# Shaping a Helical Minibinder to the Surface of GlcG

The surface that this binder covers on the bacterial protein GlcG runs from the amino terminus, across a short proline-glycine loop, to helices bearing aliphatic and aromatic side chains, with several arginines alongside. The 88-residue minibinder meets it mainly through its first two helices.

Target sequence: MPEVTLKQSEIIIDAILARGRELDCRPLSVAVTDPGARVKAFKKDDGSAMMRFEMAMGKAHAALALGRSSSLVRERTEARPLFMNYLIDASGGRIFPEGGGRLIRDERGEVIGAVGVTGDTEARDEELAAHGIRAAGLKTDEDCAALGKHVRLKN

Starting binder: SDEDEAAMLFYARFAMRVKQRMDAGLDDEDDEDGREYEDVILNLVYRAAYIFLSAGKGSIEDPLKRLAELGFTPEDLEKRRKRVERLQ

The two are predicted to dock like this:
Amino acid sequence: MPEVTLKQSEIIIDAILARGRELDCRPLSVAVTDPGARVKAFKKDDGSAMMRFEMAMGKAHAALALGRSSSLVRERTEARPLFMNYLIDASGGRIFPEGGGRLIRDERGEVIGAVGVTGDTEARDEELAAHGIRAAGLKTDEDCAALGKHVRLKN
Amino acid sequence: SDEDEAAMLFYARFAMRVKQRMDAGLDDEDDEDGREYEDVILNLVYRAAYIFLSAGKGSIEDPLKRLAELGFTPEDLEKRRKRVERLQ
Repeated sequence: MPEVTLKQSEIIIDAILARGRELDCRPLSVAVTDPGARVKAFKKDDGSAMMRFEMAMGKAHAALALGRSSSLVRERTEARPLFMNYLIDASGGRIFPEGGGRLIRDERGEVIGAVGVTGDTEARDEELAAHGIRAAGLKTDEDCAALGKHVRLKN
Repeated sequence: SDEDEAAMLFYARFAMRVKQRMDAGLDDEDDEDGREYEDVILNLVYRAAYIFLSAGKGSIEDPLKRLAELGFTPEDLEKRRKRVERLQ
């Protein structure tokens, strides 16, 4: 069964942190999970706030649970707060519906894990997540859609 | 391991709770929400099966049996079987 490797996870995380420094981002924290939302790797840059592990994991979990980027999960939450409040509760509080969480896909479009980025703006966290996935030679939802795979690109 | 089984059961219970909400129709105010519940259930069942199979526990029949024990009907399991079979 395909899943993101530890080596791939380290490439993802290190590329995100390096890119964040190039862009003068606020301190970042990055988690990579397997397809079951279990942590593979996590790094928290110096100066990050206390809850960053939980936030990064919650963004990755949101993407896995709803099958789309966590920015789209945020948009769904804004459109249907009662629906999303139920899902957050049913997850045991494990869904953090803010941008920065993305599915990691292989060349066939299969989900092999997820990444969660926290520390800067939502848009920046999402962009950094995509950068890290591509730096490891893996695919985002948009990359798979461009290859003709069926993926969810709307809330 | 006990940790892998606990993780699998977490996602199976999550899927069952979402299904119960969908079947009751309590917050489904339009057709888009109905499709959303089905998609969420499918993802959670897939995650539950992934966790169990990644622990080296055999075939997809083992996680499907556990979902049945939690209350998925044979009809519900059949809707999701094809997705779970992709894990093998």

All structures and changes in binding described here come from computation, not measurement. Each step applies one or more swaps to the best binder so far, the current lead, and only predicted improvements are carried forward.

## 1. Asp30Glu/Glu36Tyr/Tyr50His

Asp30Glu/Glu36Tyr/Tyr50His is expected to leave binding about as it is. In the starting binder, Asp30 pairs with target Arg80, Glu36 with target Arg68, Arg76 and Arg152, and Tyr50 lies against the target's amino terminus and proline-glycine loop. The variant cannot be placed reliably, so contacts cannot explain this tolerance.

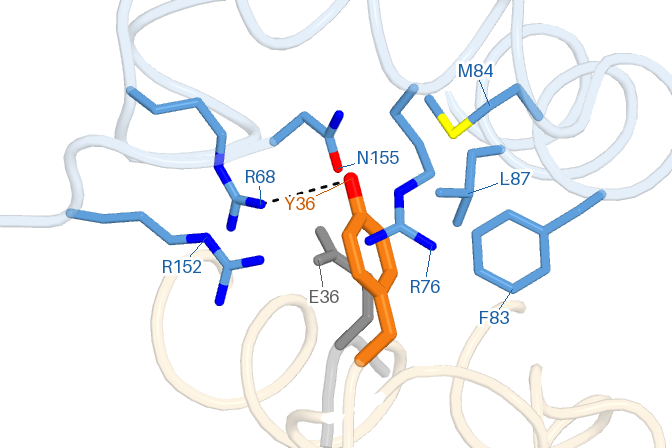
Glu36Tyr is shown near target Arg68, Arg76 and Arg152, with the old side chain gray, the new one orange and target residues blue. In every panel, a dashed line is a polar contact in that particular model; the text follows the consensus of the predictions, so the two can differ.

## 2. Glu36Met/Asn43Phe/Tyr50His/Ser54Lys

Glu36Met/Asn43Phe/Tyr50His/Ser54Lys is predicted to be unfavorable for binding. It removes an acid paired with target arginines and puts a positive charge where binder Ser54 hydrogen-bonds to target Arg38. Poorer charge matching is plausible, but the variant's placement is uncertain and no swap is isolated.

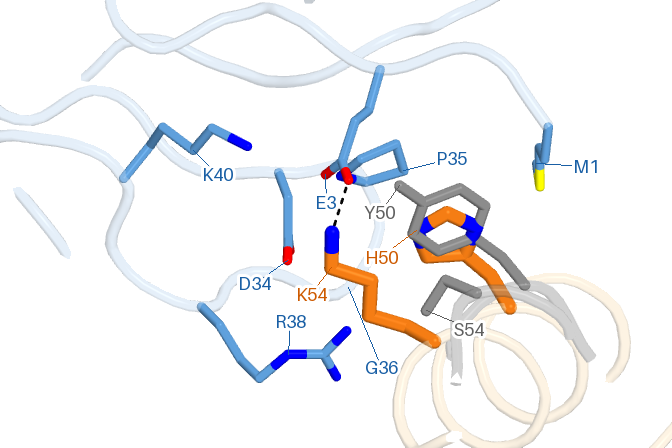
Tyr50His and Ser54Lys appear with target Met1, Glu3, Pro35 and Arg38.

## 3. Arg47Met

Following Arg47Met, the binder is predicted to hold the target more strongly, and becomes the current lead. This helix 2 position gives up a hydrogen bond to the backbone of target Pro35, keeps target Leu64 and adds target Gly36. Methionine probably suits this nonpolar patch because it packs without burying a charge.

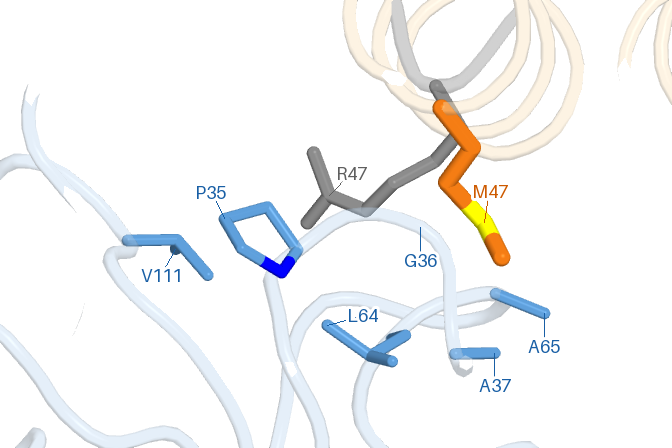
Arg47Met is drawn beside target Pro35, Gly36 and Leu64.

## 4. Tyr11Asn

The modelled complex bearing Tyr11Asn is likely looser than with the current lead. Tyr11, in binder helix 1, both rests against and hydrogen-bonds to target His61. Asparagine only grazes target His61 and Gly36, suggesting that it is too small to replace the ring.

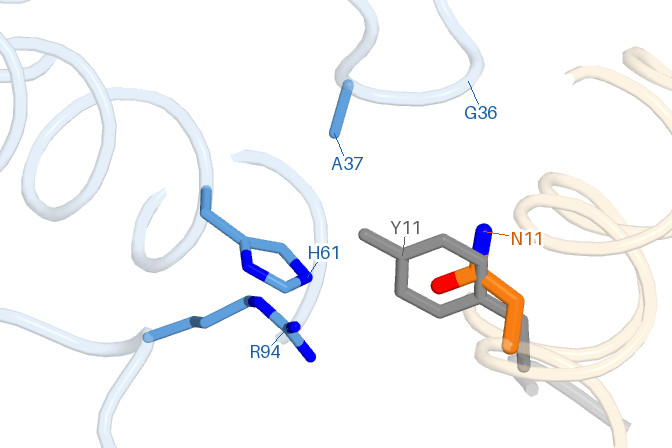
Tyr11Asn is shown with target Gly36 and His61.

## 5. Phe14Trp

Here Phe14Trp lowers predicted binding. Tryptophan keeps this helix 1 position against target Ala90 and Ser91 and also reaches target Ala65 and Ile95. However, binder Arg17 and Asp39 lose their salt bridges to target Asp89 and Arg152, respectively. The larger ring may shift how the binder sits.

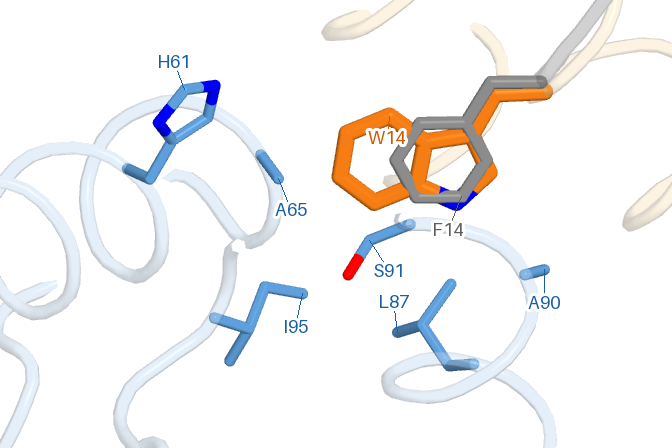
Phe14Trp appears among target Ala65, Ala90, Ser91 and Ile95.

## 6. Asp4Glu/Gly34Leu/Tyr50Phe

Applied to this binder, Asp4Glu/Gly34Leu/Tyr50Phe is predicted to benefit binding, and all three swaps are kept. Glu4 preserves the salt bridge to target Arg38. Phe50 loses a hydrogen bond to target Glu3 but still lies against target Met1, Glu3, Asp34 and Pro35. Binder Leu34 makes no lasting contact, although replacing glycine may stabilize helix 2. The contributions cannot be separated.

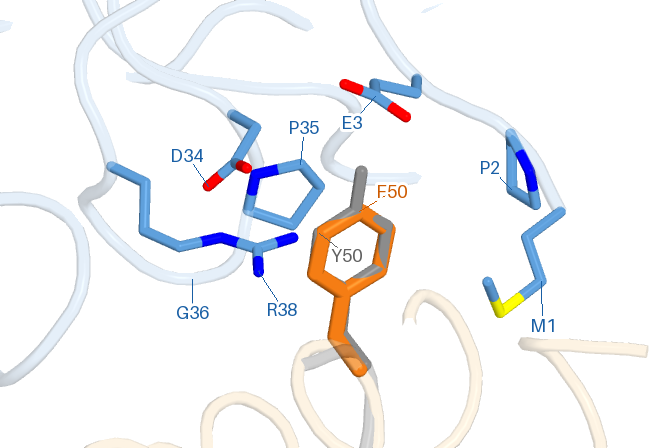
Tyr50Phe is drawn with target Met1, Glu3, Asp34 and Pro35.

## 7. Arg17Ile/Glu36Ile/Asn43Tyr

Arg17Ile/Glu36Ile/Asn43Tyr is expected to weaken binding greatly. In the current lead, Arg17 makes polar links to target Tyr86 and Asp89, Glu36 to the target's arginine cluster, and Asn43 to the backbone of target Ala65. Disturbing them together may be the cause, though the variant has no dependable bound structure.

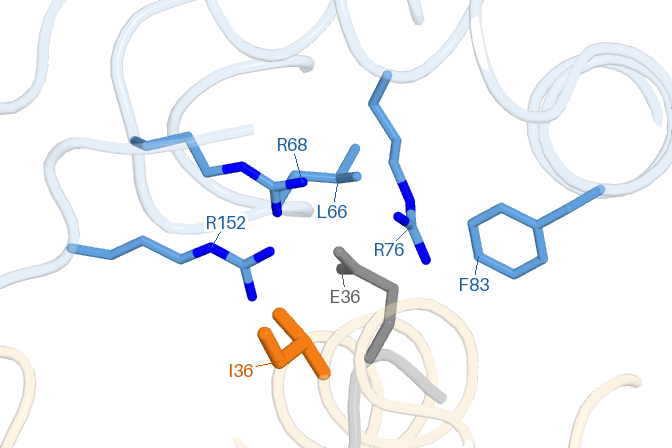
Glu36Ile is shown near target Arg68, Arg76 and Arg152, with the variant laid onto the earlier design's pose.

## 8. Phe14Leu/Arg17Lys

Phe14Leu/Arg17Lys is computed to be favorable for binding, and both swaps enter the current lead. Leu14 retains the contacts with target Leu87, Ala90 and Ser91, while Lys17 drops the salt bridge to target Asp89 and only brushes the surface. Binder Val18 now meets target Phe83, and binder Met47 meets target His61. Smaller side chains may together let the helices settle better.

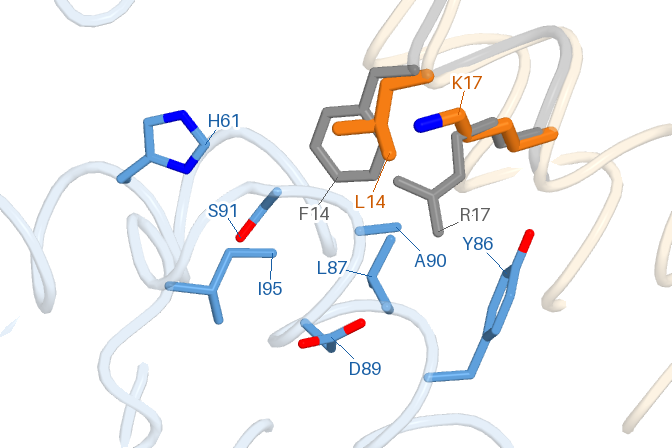
Phe14Leu and Arg17Lys appear with target Tyr86, Leu87, Asp89 and Ala90.

## 9. Tyr11Asn

Following Tyr11Asn, this newer binder is predicted to bind more weakly. Asparagine now hydrogen-bonds to target His61 and the backbone of target Gly36, but lacks tyrosine's packing against the histidine. Together with step 4, this suggests that hydrogen bonds alone do not compensate for the ring.

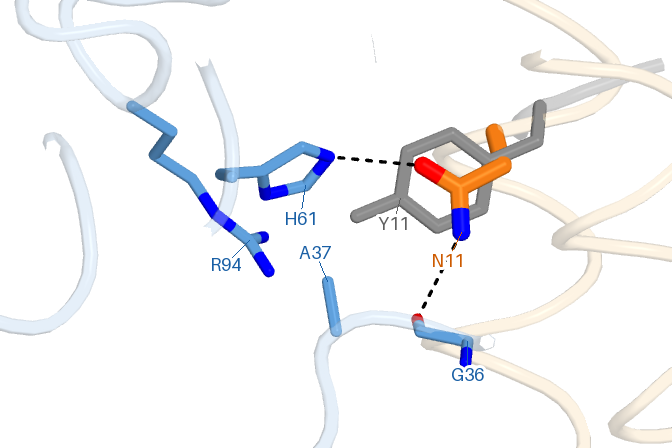
Tyr11Asn is drawn beside target Gly36, Ala37 and His61.

## 10. Arg80Phe

With Arg80Phe in the binder, the modelled complex is likely tighter, and the swap is retained. Neither side chain at this helix 4 position steadily touches the target. Binder Tyr46 gains contact with target Glu110, hinting at an indirect effect that the contacts do not otherwise explain.

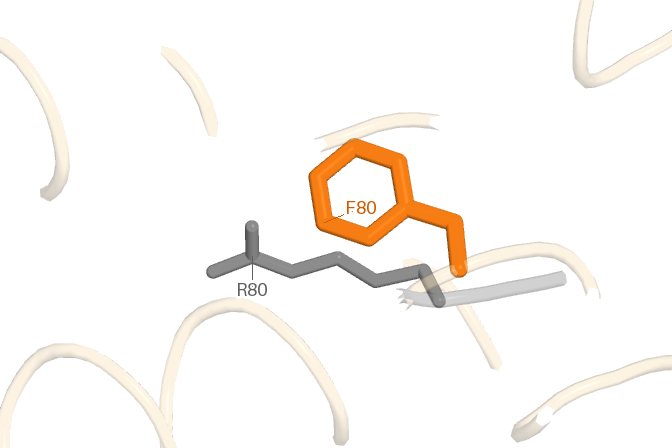
Binder Arg80Phe is shown with no target residue close enough to draw.

## 11. Leu26Ala

Here Leu26Ala keeps predicted binding roughly steady, and the current lead stands. Neither leucine nor alanine at this helix 1 position engages the target consistently, which fits the outcome.

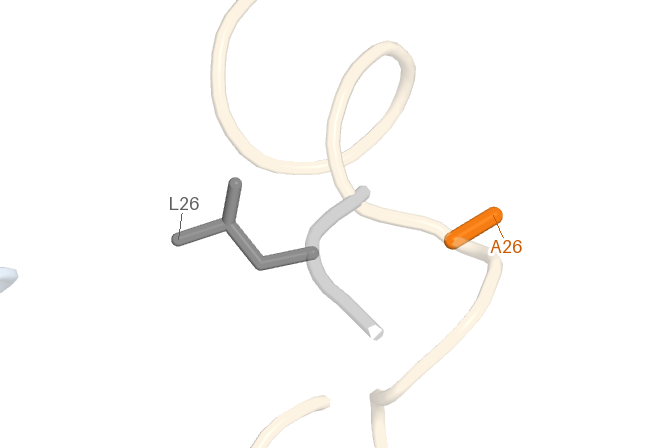
Leu26Ala is shown with the old binder laid onto the new pose and no target residue in range.

## 12. Arg21Phe/Leu26Ala/Pro63Phe/Leu67Ala

Applied together, Arg21Phe/Leu26Ala/Pro63Phe/Leu67Ala is predicted to be beneficial for binding, and all four swaps are adopted. Only position 21 touches the target, where phenylalanine takes over arginine's contacts with target Phe83 and Tyr86. Binder Lys17 and Val40 also gain packing on this aromatic pair. A ring plausibly suits that patch, but the helix 3 swaps at 63 and 67 could act through the fold.

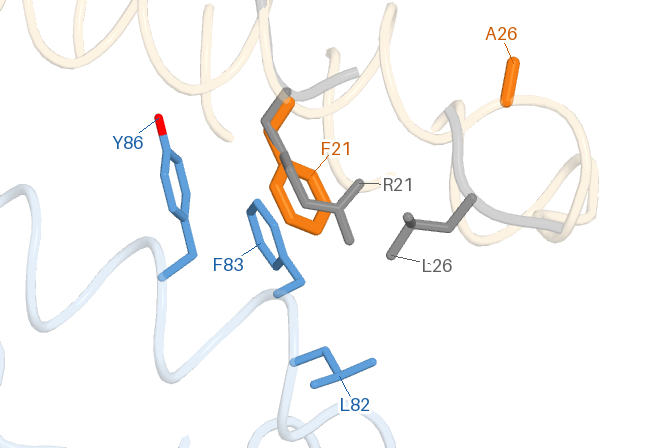
Arg21Phe and Leu26Ala appear with target Leu82, Phe83 and Tyr86.

## 13. Tyr11His/Phe21Val/Glu32Trp

Tyr11His/Phe21Val/Glu32Trp is expected to weaken binding. His11 preserves both kinds of contact with target His61. Val21, however, no longer reaches target Phe83, and Trp32 exchanges a salt bridge with target Arg76 for packing. Either loss could matter, and a cost from histidine cannot be excluded.

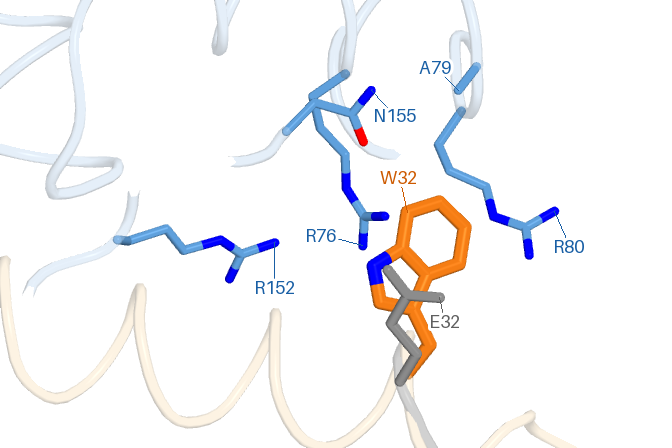
Glu32Trp is drawn near target Arg76, Arg80 and Arg152.

## 14. Ile51Tyr

Ile51Tyr is predicted to be unfavorable for binding. Tyrosine keeps this helix 2 position against target Gly36 and Arg38 and adds a hydrogen bond to the glycine's backbone. Yet binder Ser54 loses its hydrogen bond to target Arg38, and packing on target Pro2 and Val111 lapses. The ring probably displaces its neighbors.

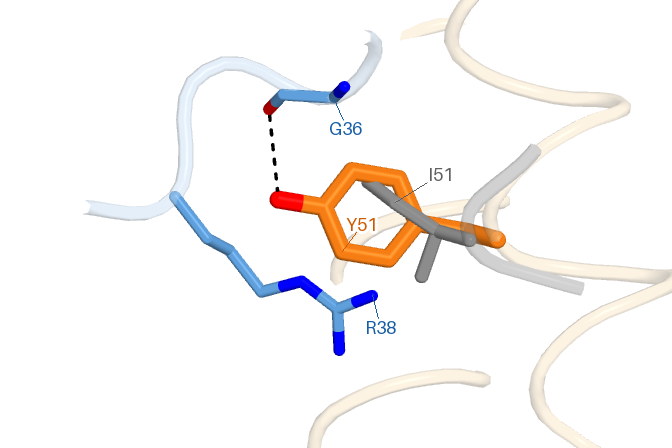
Ile51Tyr is shown beside target Gly36 and Arg38.

## 15. Glu32Arg/Glu36Arg/Tyr46Asn/Arg86Ala

Following Glu32Arg/Glu36Arg/Tyr46Asn/Arg86Ala, the binder is expected to bind more weakly. The charge reversals remove salt bridges and place binder Arg36 near target Arg68, Arg76 and Arg152, where repulsion is likely. The other two swaps largely release target Glu110 and Val111, so either region may account for the decline.

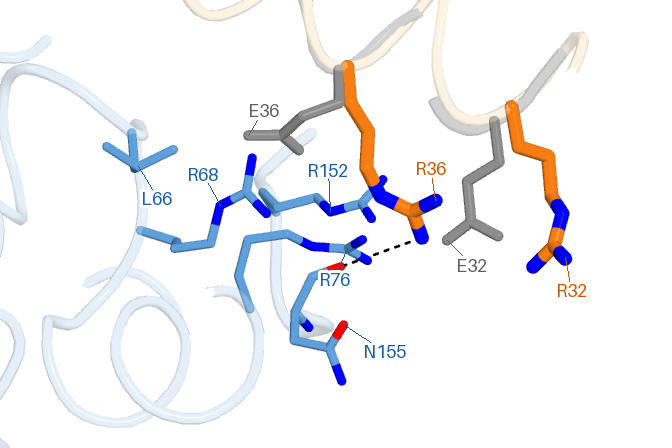
Glu36Arg and Glu32Arg appear with target Arg68, Arg76 and Arg152.

## 16. Glu36Leu/Leu53Asp/Leu87Met

The modelled complex with the binder bearing Glu36Leu/Leu53Asp/Leu87Met is likely looser than with the current lead. Leu36 trades salt bridges for packing against target Arg76 and Phe83. Asp53 adds a hydrogen bond to the backbone of target Met1, while binder position 87 moves from target Pro2 to Glu110. Binder Tyr46 loses its hydrogen bonds to target Glu110 and Val111. The lost polar links may outweigh the gains.

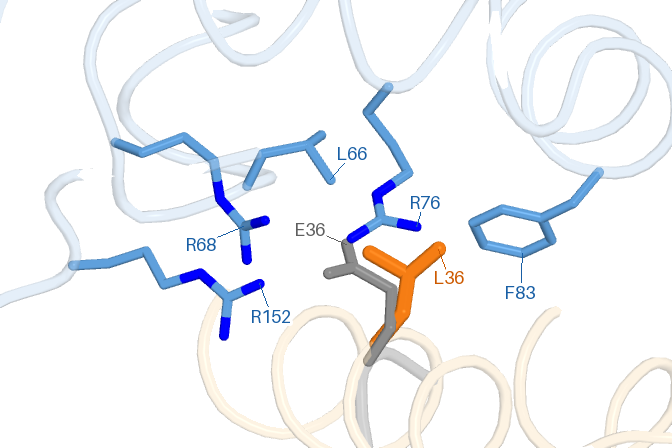
Glu36Leu is drawn with target Arg68, Arg76, Phe83 and Arg152.

## What GlcG asks of a binder

The best design is that of step 12, predicted to bind far better than the start. It carries Asp4Glu, Phe14Leu, Arg17Lys, Arg21Phe, Leu26Ala, Gly34Leu, Arg47Met, Tyr50Phe, Pro63Phe, Leu67Ala and Arg80Phe.

Final binder: SDEEEAAMLFYARLAMKVKQFMDAGADDEDDEDLREYEDVILNLVYMAAFIFLSAGKGSIEDFLKRAAELGFTPEDLEKFRKRVERLQ

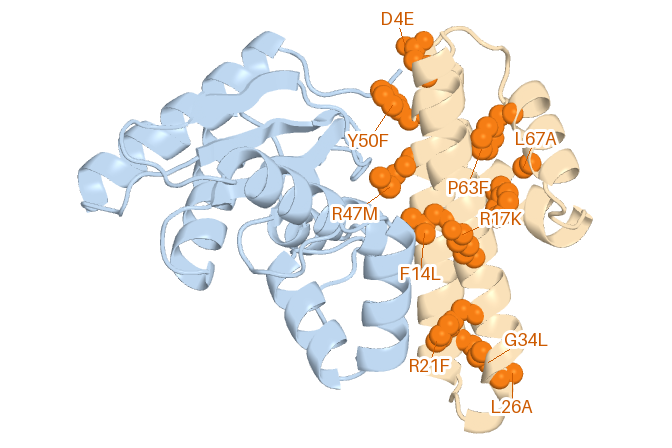
The final complex shows the target in pale blue and the binder in pale orange, with side chains that differ from the start as orange spheres.

The predictions favor nonpolar packing supported by polar links. The clearest evidence, from single swaps, supports methionine at binder position 47 against target Leu64, tyrosine at 11 against target His61, isoleucine at 51 beside target Gly36, and phenylalanine at 80, outside the interface. Combined swaps suggest leucine at 14, phenylalanine at 21 against target Phe83 and Tyr86, and phenylalanine at 50 by the target's amino terminus.

The favored design also presents acids at 4, 32, 33 and 36 to target arginines, and its Tyr46 and Arg86 to target Glu110. The case for Glu36 is qualified: it is never replaced alone, and one combination containing tyrosine there is tolerated.

The predictions argue against asparagine at 11, tryptophan at 14, tyrosine at 51 and, less directly, positive charge facing the target's arginines. A side chain that gains contacts of its own can still lower predicted binding, so each swap is best judged across the whole interface.